The target is an EthD domain-containing protein from the fungal order Xylariales, and the sequence used here may be one domain of it. Its binding site combines a stretch of β-strand with the neighbouring loops and helices.

Target sequence: MSSKQVIVNILYPKEAASNFDMEYYIKTHMPLVQKIWGPLGLKSWTVGTVNPESGFHVQAFLVWDSLDAFEKAPADEIFGDIKNFTNATPVRWVGQLYGHSAISS

The starting design was an 89-residue minibinder: NEELDDEVSILESNFRFAVRMFDMANAAGLIKGNEALKRQIREQLAALRRVGEALMRQPGLSPEDRRRLERWFRDHERVRRNVERVFGQ

Here is the predicted structure of the unmutated complex.
Amino acid sequence: MSSKQVIVNILYPKEAASNFDMEYYIKTHMPLVQKIWGPLGLKSWTVGTVNPESGFHVQAFLVWDSLDAFEKAPADEIFGDIKNFTNATPVRWVGQLYGHSAISS
Amino acid sequence: NEELDDEVSILESNFRFAVRMFDMANAAGLIKGNEALKRQIREQLAALRRVGEALMRQPGLSPEDRRRLERWFRDHERVRRNVERVFGQ
């Protein structure tokens, strides 16, 4: 298995848009994700909206050190928290990371 | 080649997530009567199958990766059948 970094794209379907709790997601769920996965290889997360005509209304991007680290990370608590901000079933795609930059200041 | 090895591993990872989400939704009682979710799951499984088919056609595919994909296609078909059985309930 490659040691290359991966990007994980998580998409929330538009059908659940009216009931998605963005405040919980940003202030509770993603900090939980960072607490559990940050020590294990998660390097960044970014969350935004997307126009619902795409079929989705929220997207998240996670950068991980490797596919292996991502696959081995414990997920039960994080997946179990999904019900607290949405009744949607997310779609997820993993891909190889070709570029990433965090520009500060 | 290492890029194709990685793409097979990524396909396996994306498939495992799709199966896990289906299992969680089914256990939570979210499937019955939810035609949008059924369509979402069908479309995801179909997209994964198309990726697997494209990888199988790559000229640089190693014999080991070919065997991985052959096992993967069997697993995909088993899951697809189970998903349709559940949808028919």

The binder's first helix lay along target residues Thr89 to Gln96 and reached the helical residues Glu71 and Phe79, while its second helix covered the target's Trp93. All structures and outcomes here were computed, so they describe predicted interface quality and were never measured in an experiment. Each round made one change to the running best, initially the starting design.

Round 1 tried Q44E in the binder's second helix, where Gln44 rested against the target's Trp93. The variant ranked about level with the start and was set aside. Glu44 leaned on target Val91 instead, and binder Glu3 gained a hydrogen bond to target Tyr98, with no net benefit.

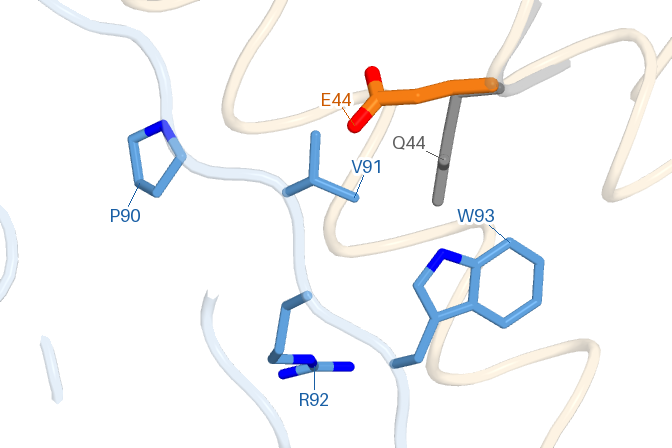
Q44E is shown with the old side chain in gray, the new one in orange, and target Pro90, Val91, Arg92 and Trp93 in blue. Only one of the repeated predictions is pictured each time, with dashes for its possible hydrogen bonds; a bond that most other predictions lack is treated as absent in the text.

In round 2, L37N put a polar amide in place of a second-helix leucine that only grazed the target's Thr89. The prediction hardly moved, and leucine stayed. Asn37 hydrogen-bonded to Thr89 and to the target backbone at Asn87 and Thr89. Among other shifts, however, the first helix lost hydrogen bonds to target Val94 and Gln96, so gains and losses may have cancelled.

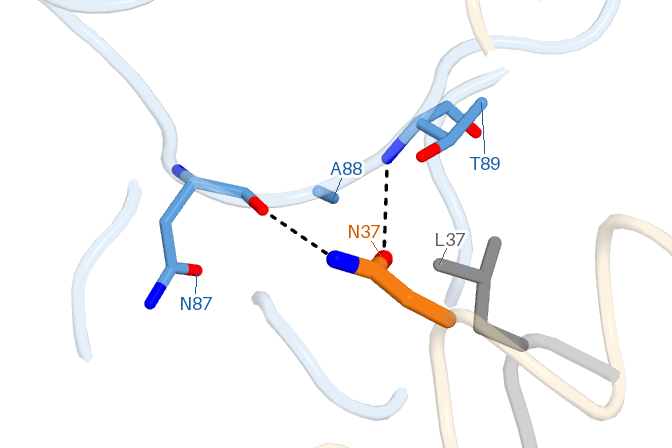
L37N is shown beside target Asn87, Ala88 and Thr89.

Binder Met24, in the first helix, lay against the target's Phe79, and round 3 made it aromatic with M24F. This scored about the same and was not kept. Phe24 found no stable contact with the target, which suggests that the methionine's contact had contributed little.

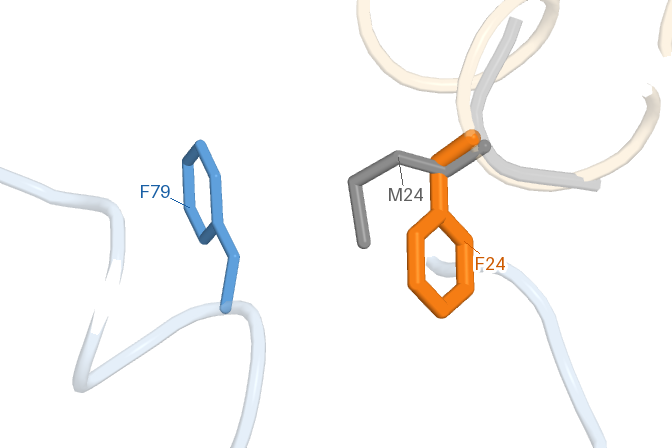
M24F is shown with target Phe79.

Round 4 tested E3L near the binder's N-terminus, where Glu3 brushed the target's Lys4 and Gln96. It ranked worse than the running best. The complex could not be modelled reliably, so any explanation is tentative, but leucine may be a poor match for such polar surroundings.

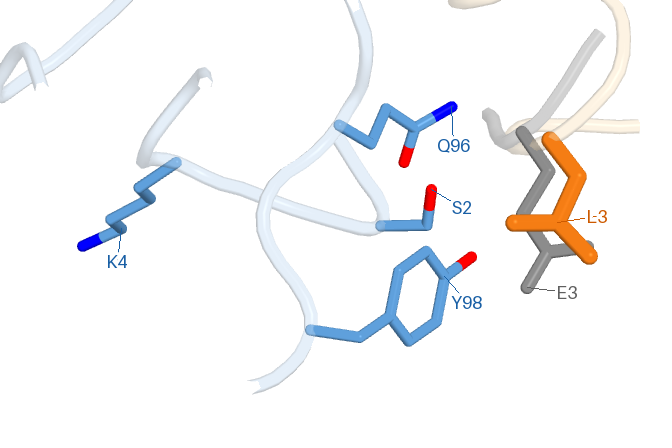
E3L is shown with target Ser2, Lys4, Gln96 and Tyr98.

Round 5 returned to binder Leu37 and its faint contact with target Thr89, this time with L37F. The result was essentially a tie, leaving the running best unchanged. The ring settled against Thr89, and binder Glu3 gained a hydrogen bond to target Tyr98. Neither polar nor aromatic contacts from position 37 had improved the ranking.

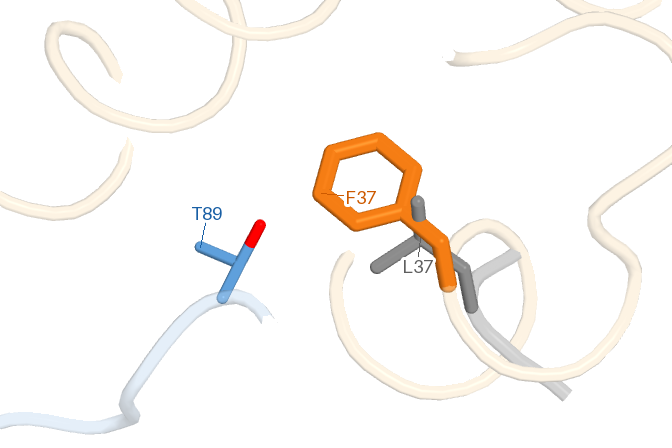
L37F is shown next to target Thr89.

In round 6, E7W replaced a first-helix glutamate that hydrogen-bonded to the target's Gln96. The variant came out behind in the prediction and had no dependable placement on the target. The same bond had vanished in round 2 without a net penalty, so tryptophan's bulk may have mattered more than the missing bond.

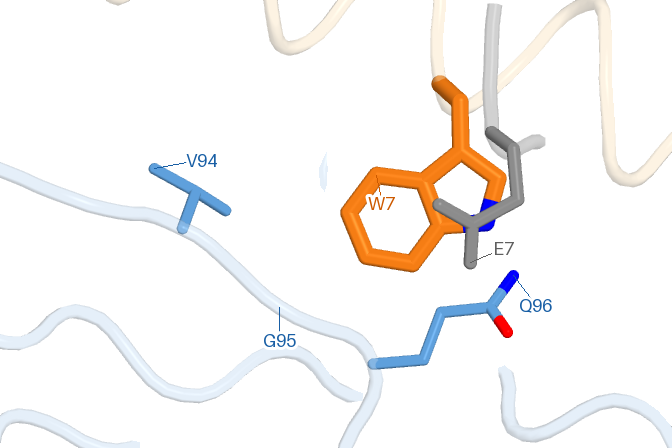
E7W is shown alongside target Val94, Gly95 and Gln96.

Round 7 introduced R20Y in the first helix, where Arg20 lay against the target's Phe79. It scored below the running best. The binding geometry was too uncertain to interpret, though a rigid ring might fit less easily here than a flexible, charged side chain.

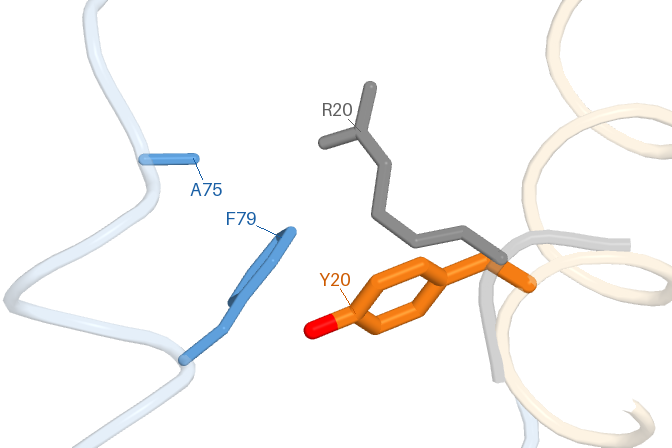
R20Y is shown with target Ala75 and Phe79.

Binder Asn14, midway along the first helix, touched target Trp93 and Val94 and hydrogen-bonded to the Val94 backbone. Its replacement in round 8, N14K, was predicted to weaken binding greatly. No trustworthy arrangement of the complex emerged. Lysine is longer than asparagine and would bring a positive charge near the target's Arg92, either of which could have been disruptive.

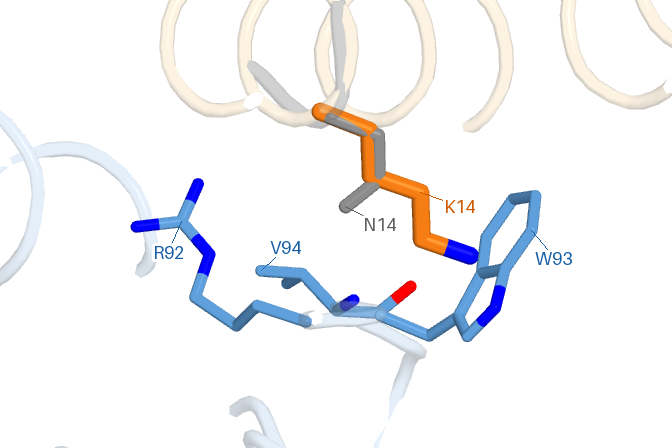
The N14K variant is laid onto the earlier design's pose, with target Arg92, Trp93 and Val94.

Round 9 used A25L to enlarge a first-helix alanine that just reached the target's Thr89. The design ranked far worse, and its position on the target was uncertain. Perhaps there was no room for leucine, since a light contact need not mean that there is a cavity to fill.

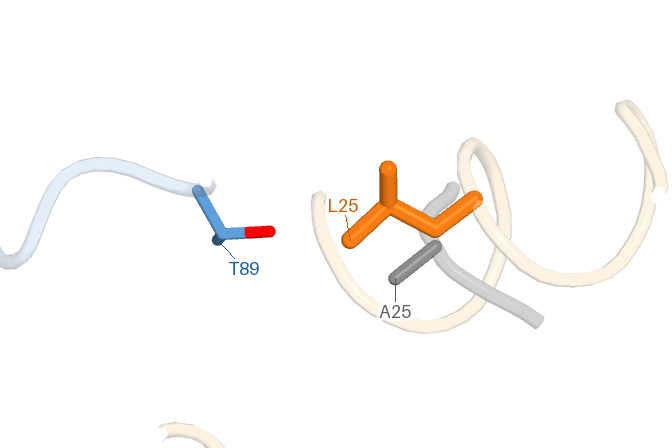
A25L is shown near target Thr89.

In round 10, R20E reversed the charge of the binder arginine lying on target Phe79. The ranking was essentially unchanged, and arginine was retained. Glu20 only skimmed Phe79, so neither close packing nor positive charge seemed essential here. That points to tyrosine itself as the problem in round 7.

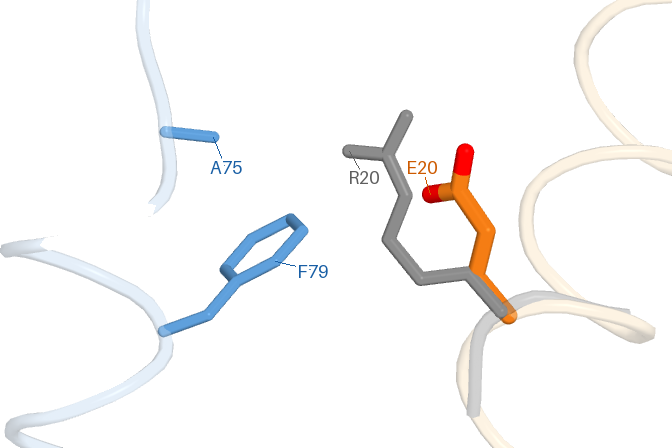
R20E is shown with target Ala75 and Phe79.

Round 11 tried I10M in the first helix, where Ile10 sat against the target's Val94 and Gly95. It came out far ahead in the prediction and became the running best. Met10 touched the same residues, while binder Leu37 now met target Thr89 and binder Val51 met target Trp93. The binder lost Glu7's hydrogen bond to Gln96 and Asn14's packing against Val94. Methionine is unbranched and more flexible than isoleucine, so it may have fitted the strand more closely and let the second helix settle in.

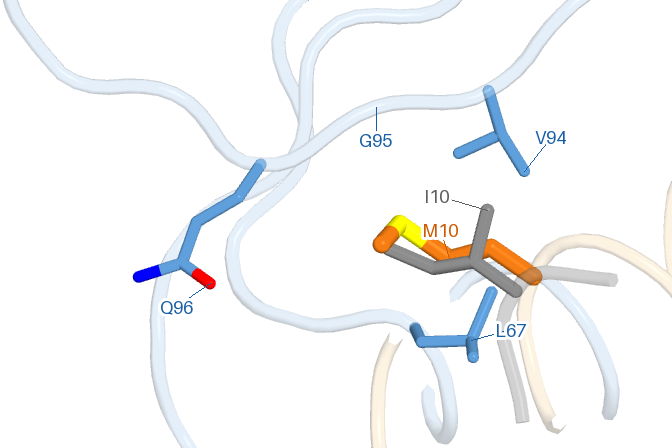
I10M is shown among target Leu67, Val94, Gly95 and Gln96.

With Met10 carried forward, round 12 applied M21K to a first-helix methionine nestled among target Phe79, Thr89 and Pro90. The variant scored far below the running best. Lys21 still touched Thr89 and formed a hydrogen bond to the Pro90 backbone, but no longer packed against Phe79 or Pro90. The new bond probably could not repay the cost of placing a charge in a largely nonpolar patch.

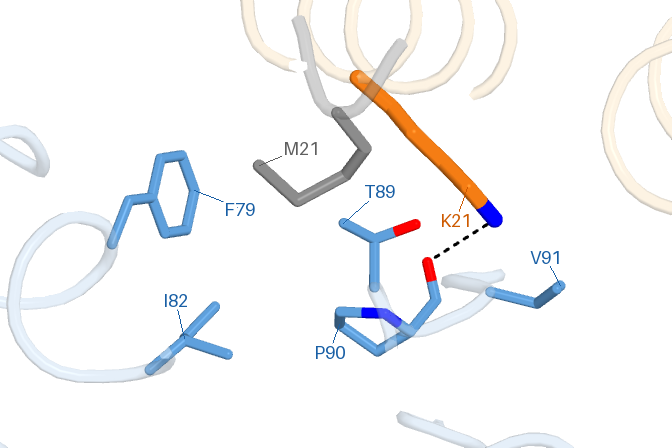
M21K is shown with target Phe79, Ile82, Thr89, Pro90 and Val91.

Round 13 made L30Y in the loop after the binder's first helix, where Leu30 had only marginal contact with target Asn87. It ranked on a par with the running best and was not adopted. Tyr30 did lie against Asn87, but covering this polar residue with a ring apparently added little.

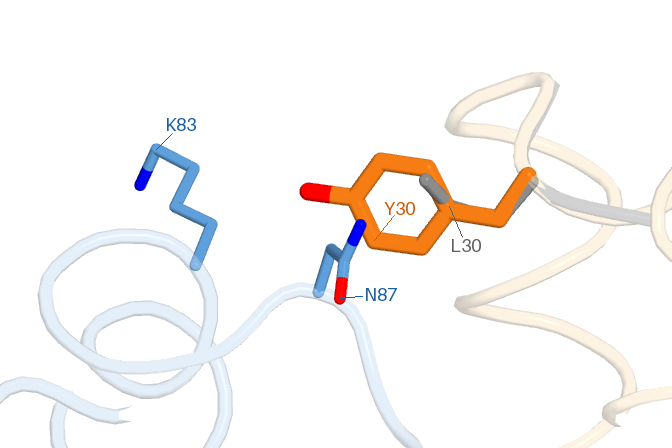
L30Y is shown beside target Lys83 and Asn87.

In round 14, N14D altered the binder asparagine that still touched target Trp93 and bonded to the Val94 backbone. The change was predicted to strengthen binding and joined I10M in the running best. Asp14 kept those contacts, regained packing against Val94 and formed a salt bridge with target Arg92, while binder Asp6 gained a hydrogen bond to target Ser2. Aspartate probably helped by adding a complementary charge in nearly the same shape, a reading consistent with lysine's poor showing here.

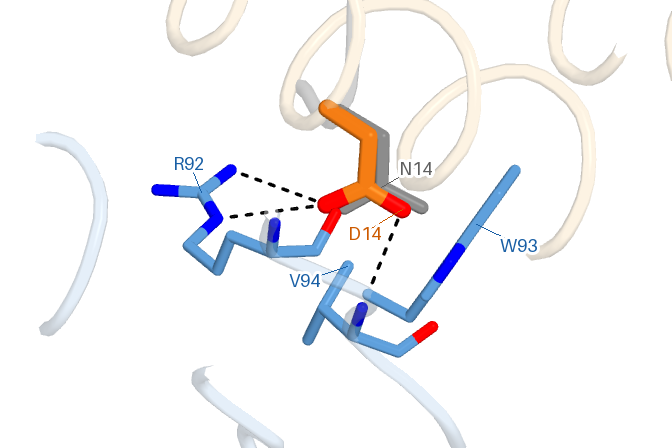
N14D is shown with target Arg92, Trp93 and Val94.

Round 15 tested L48Y on a second-helix leucine in contact with the target's Trp93. It ranked worse and was dropped. Tyr48 still touched Trp93, and binder Ser13 added packing against target Glu71, so the contacts do not explain the decline.

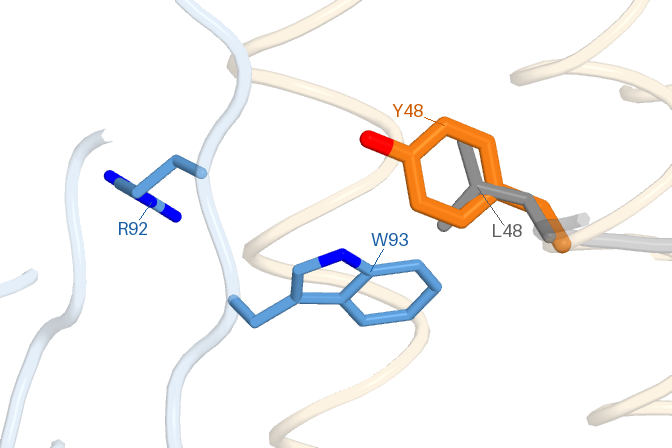
L48Y is shown near target Arg92 and Trp93.

Round 16 brought L30K to the binder's loop, where Leu30 by now rested against target Asn87. This variant scored above the running best and replaced it. Lys30 hydrogen-bonded to the Asn87 backbone, and binder Phe17 gained a contact with target Val91. Lysine's long chain can carry an amine to a backbone carbonyl, which may suit this polar loop better than the simple packing of leucine or tyrosine.

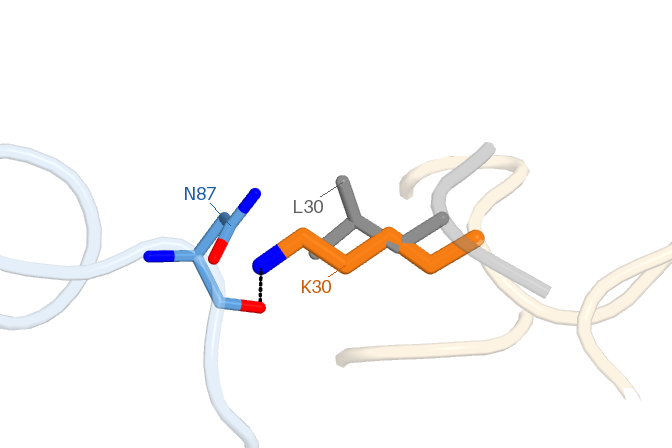
L30K is shown with target Asn87.

In round 17, V51T swapped a second-helix valine touching target Trp93 for a polar residue of similar shape. The two designs ranked about equally, so valine remained. Thr51 made no lasting target contact and binder Ala47 lost touch with Trp93, while binder Gln44 picked up target Val91. This edge of the interface seemed able to absorb small rearrangements.

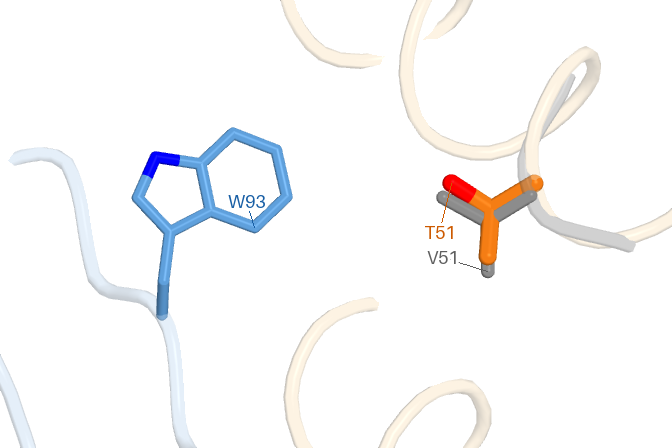
V51T is shown beside target Trp93.

Round 18 tried F17Q in the first helix, where Phe17 sat among target Phe79, Pro90, Val91 and Arg92. It fell far behind in the prediction and was discarded. Gln17 touched target Phe70 instead, and despite some new packing elsewhere, Arg92 lost its hydrogen bonds with binder Ser13 and its salt bridge with binder Asp14. The ring probably both filled a nonpolar hollow and held Arg92 in place for its polar partners.

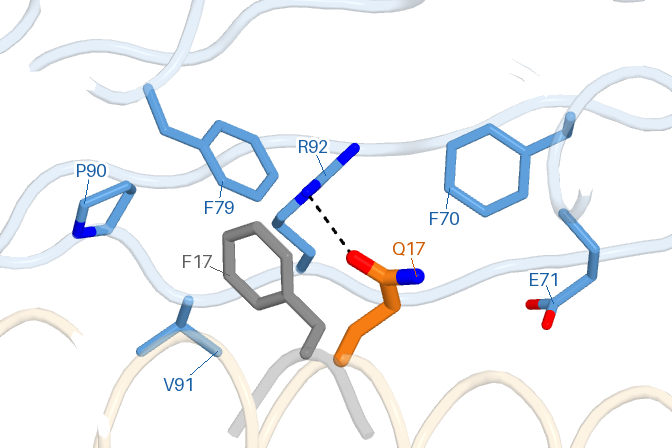
F17Q is shown with target Phe70, Glu71, Phe79, Pro90, Val91 and Arg92.

The best design overall carried I10M, N14D and L30K. It ranked far better than the start, and its interface was predicted with confidence.

Final sequence: NEELDDEVSMLESDFRFAVRMFDMANAAGKIKGNEALKRQIREQLAALRRVGEALMRQPGLSPEDRRRLERWFRDHERVRRNVERVFGQ

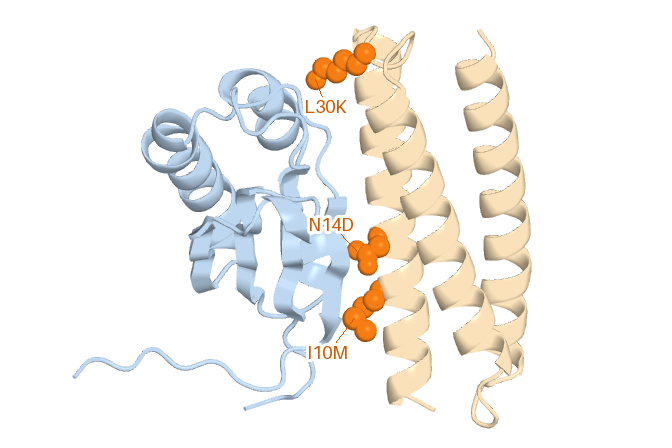
The whole final complex is shown with the target in pale blue, the binder in pale orange, and the side chains that differ from the start as orange spheres.

Against this target, the predictions favored a helix laid along the strand from Val91 to Gly95, with nonpolar anchors around a small polar network. On the binder, that meant flexible methionine at position 10 over target Val94 and Gly95, phenylalanine at 17 between target Phe79 and Arg92, and methionine at 21 against target Phe79 and Pro90. A short acidic side chain at 14 paired with target Arg92, while binder Ser13 and Arg16, which were never varied, engaged target Glu71. Lysine was preferred at loop position 30, where it reached the backbone of target Asn87. The second helix covered target Trp93, with leucine favored over tyrosine at binder position 48.

The predictions weighed most heavily against lysine at binder positions 14 or 21, glutamine at 17 and leucine in place of the small Ala25. They also disfavored leucine at 3 and the large aromatic side chains tried at 7 and 20. Binder positions 24, 37, 44 and 51 tolerated the changes tested without benefiting, so an extra modelled contact was not in itself a reason to expect tighter binding.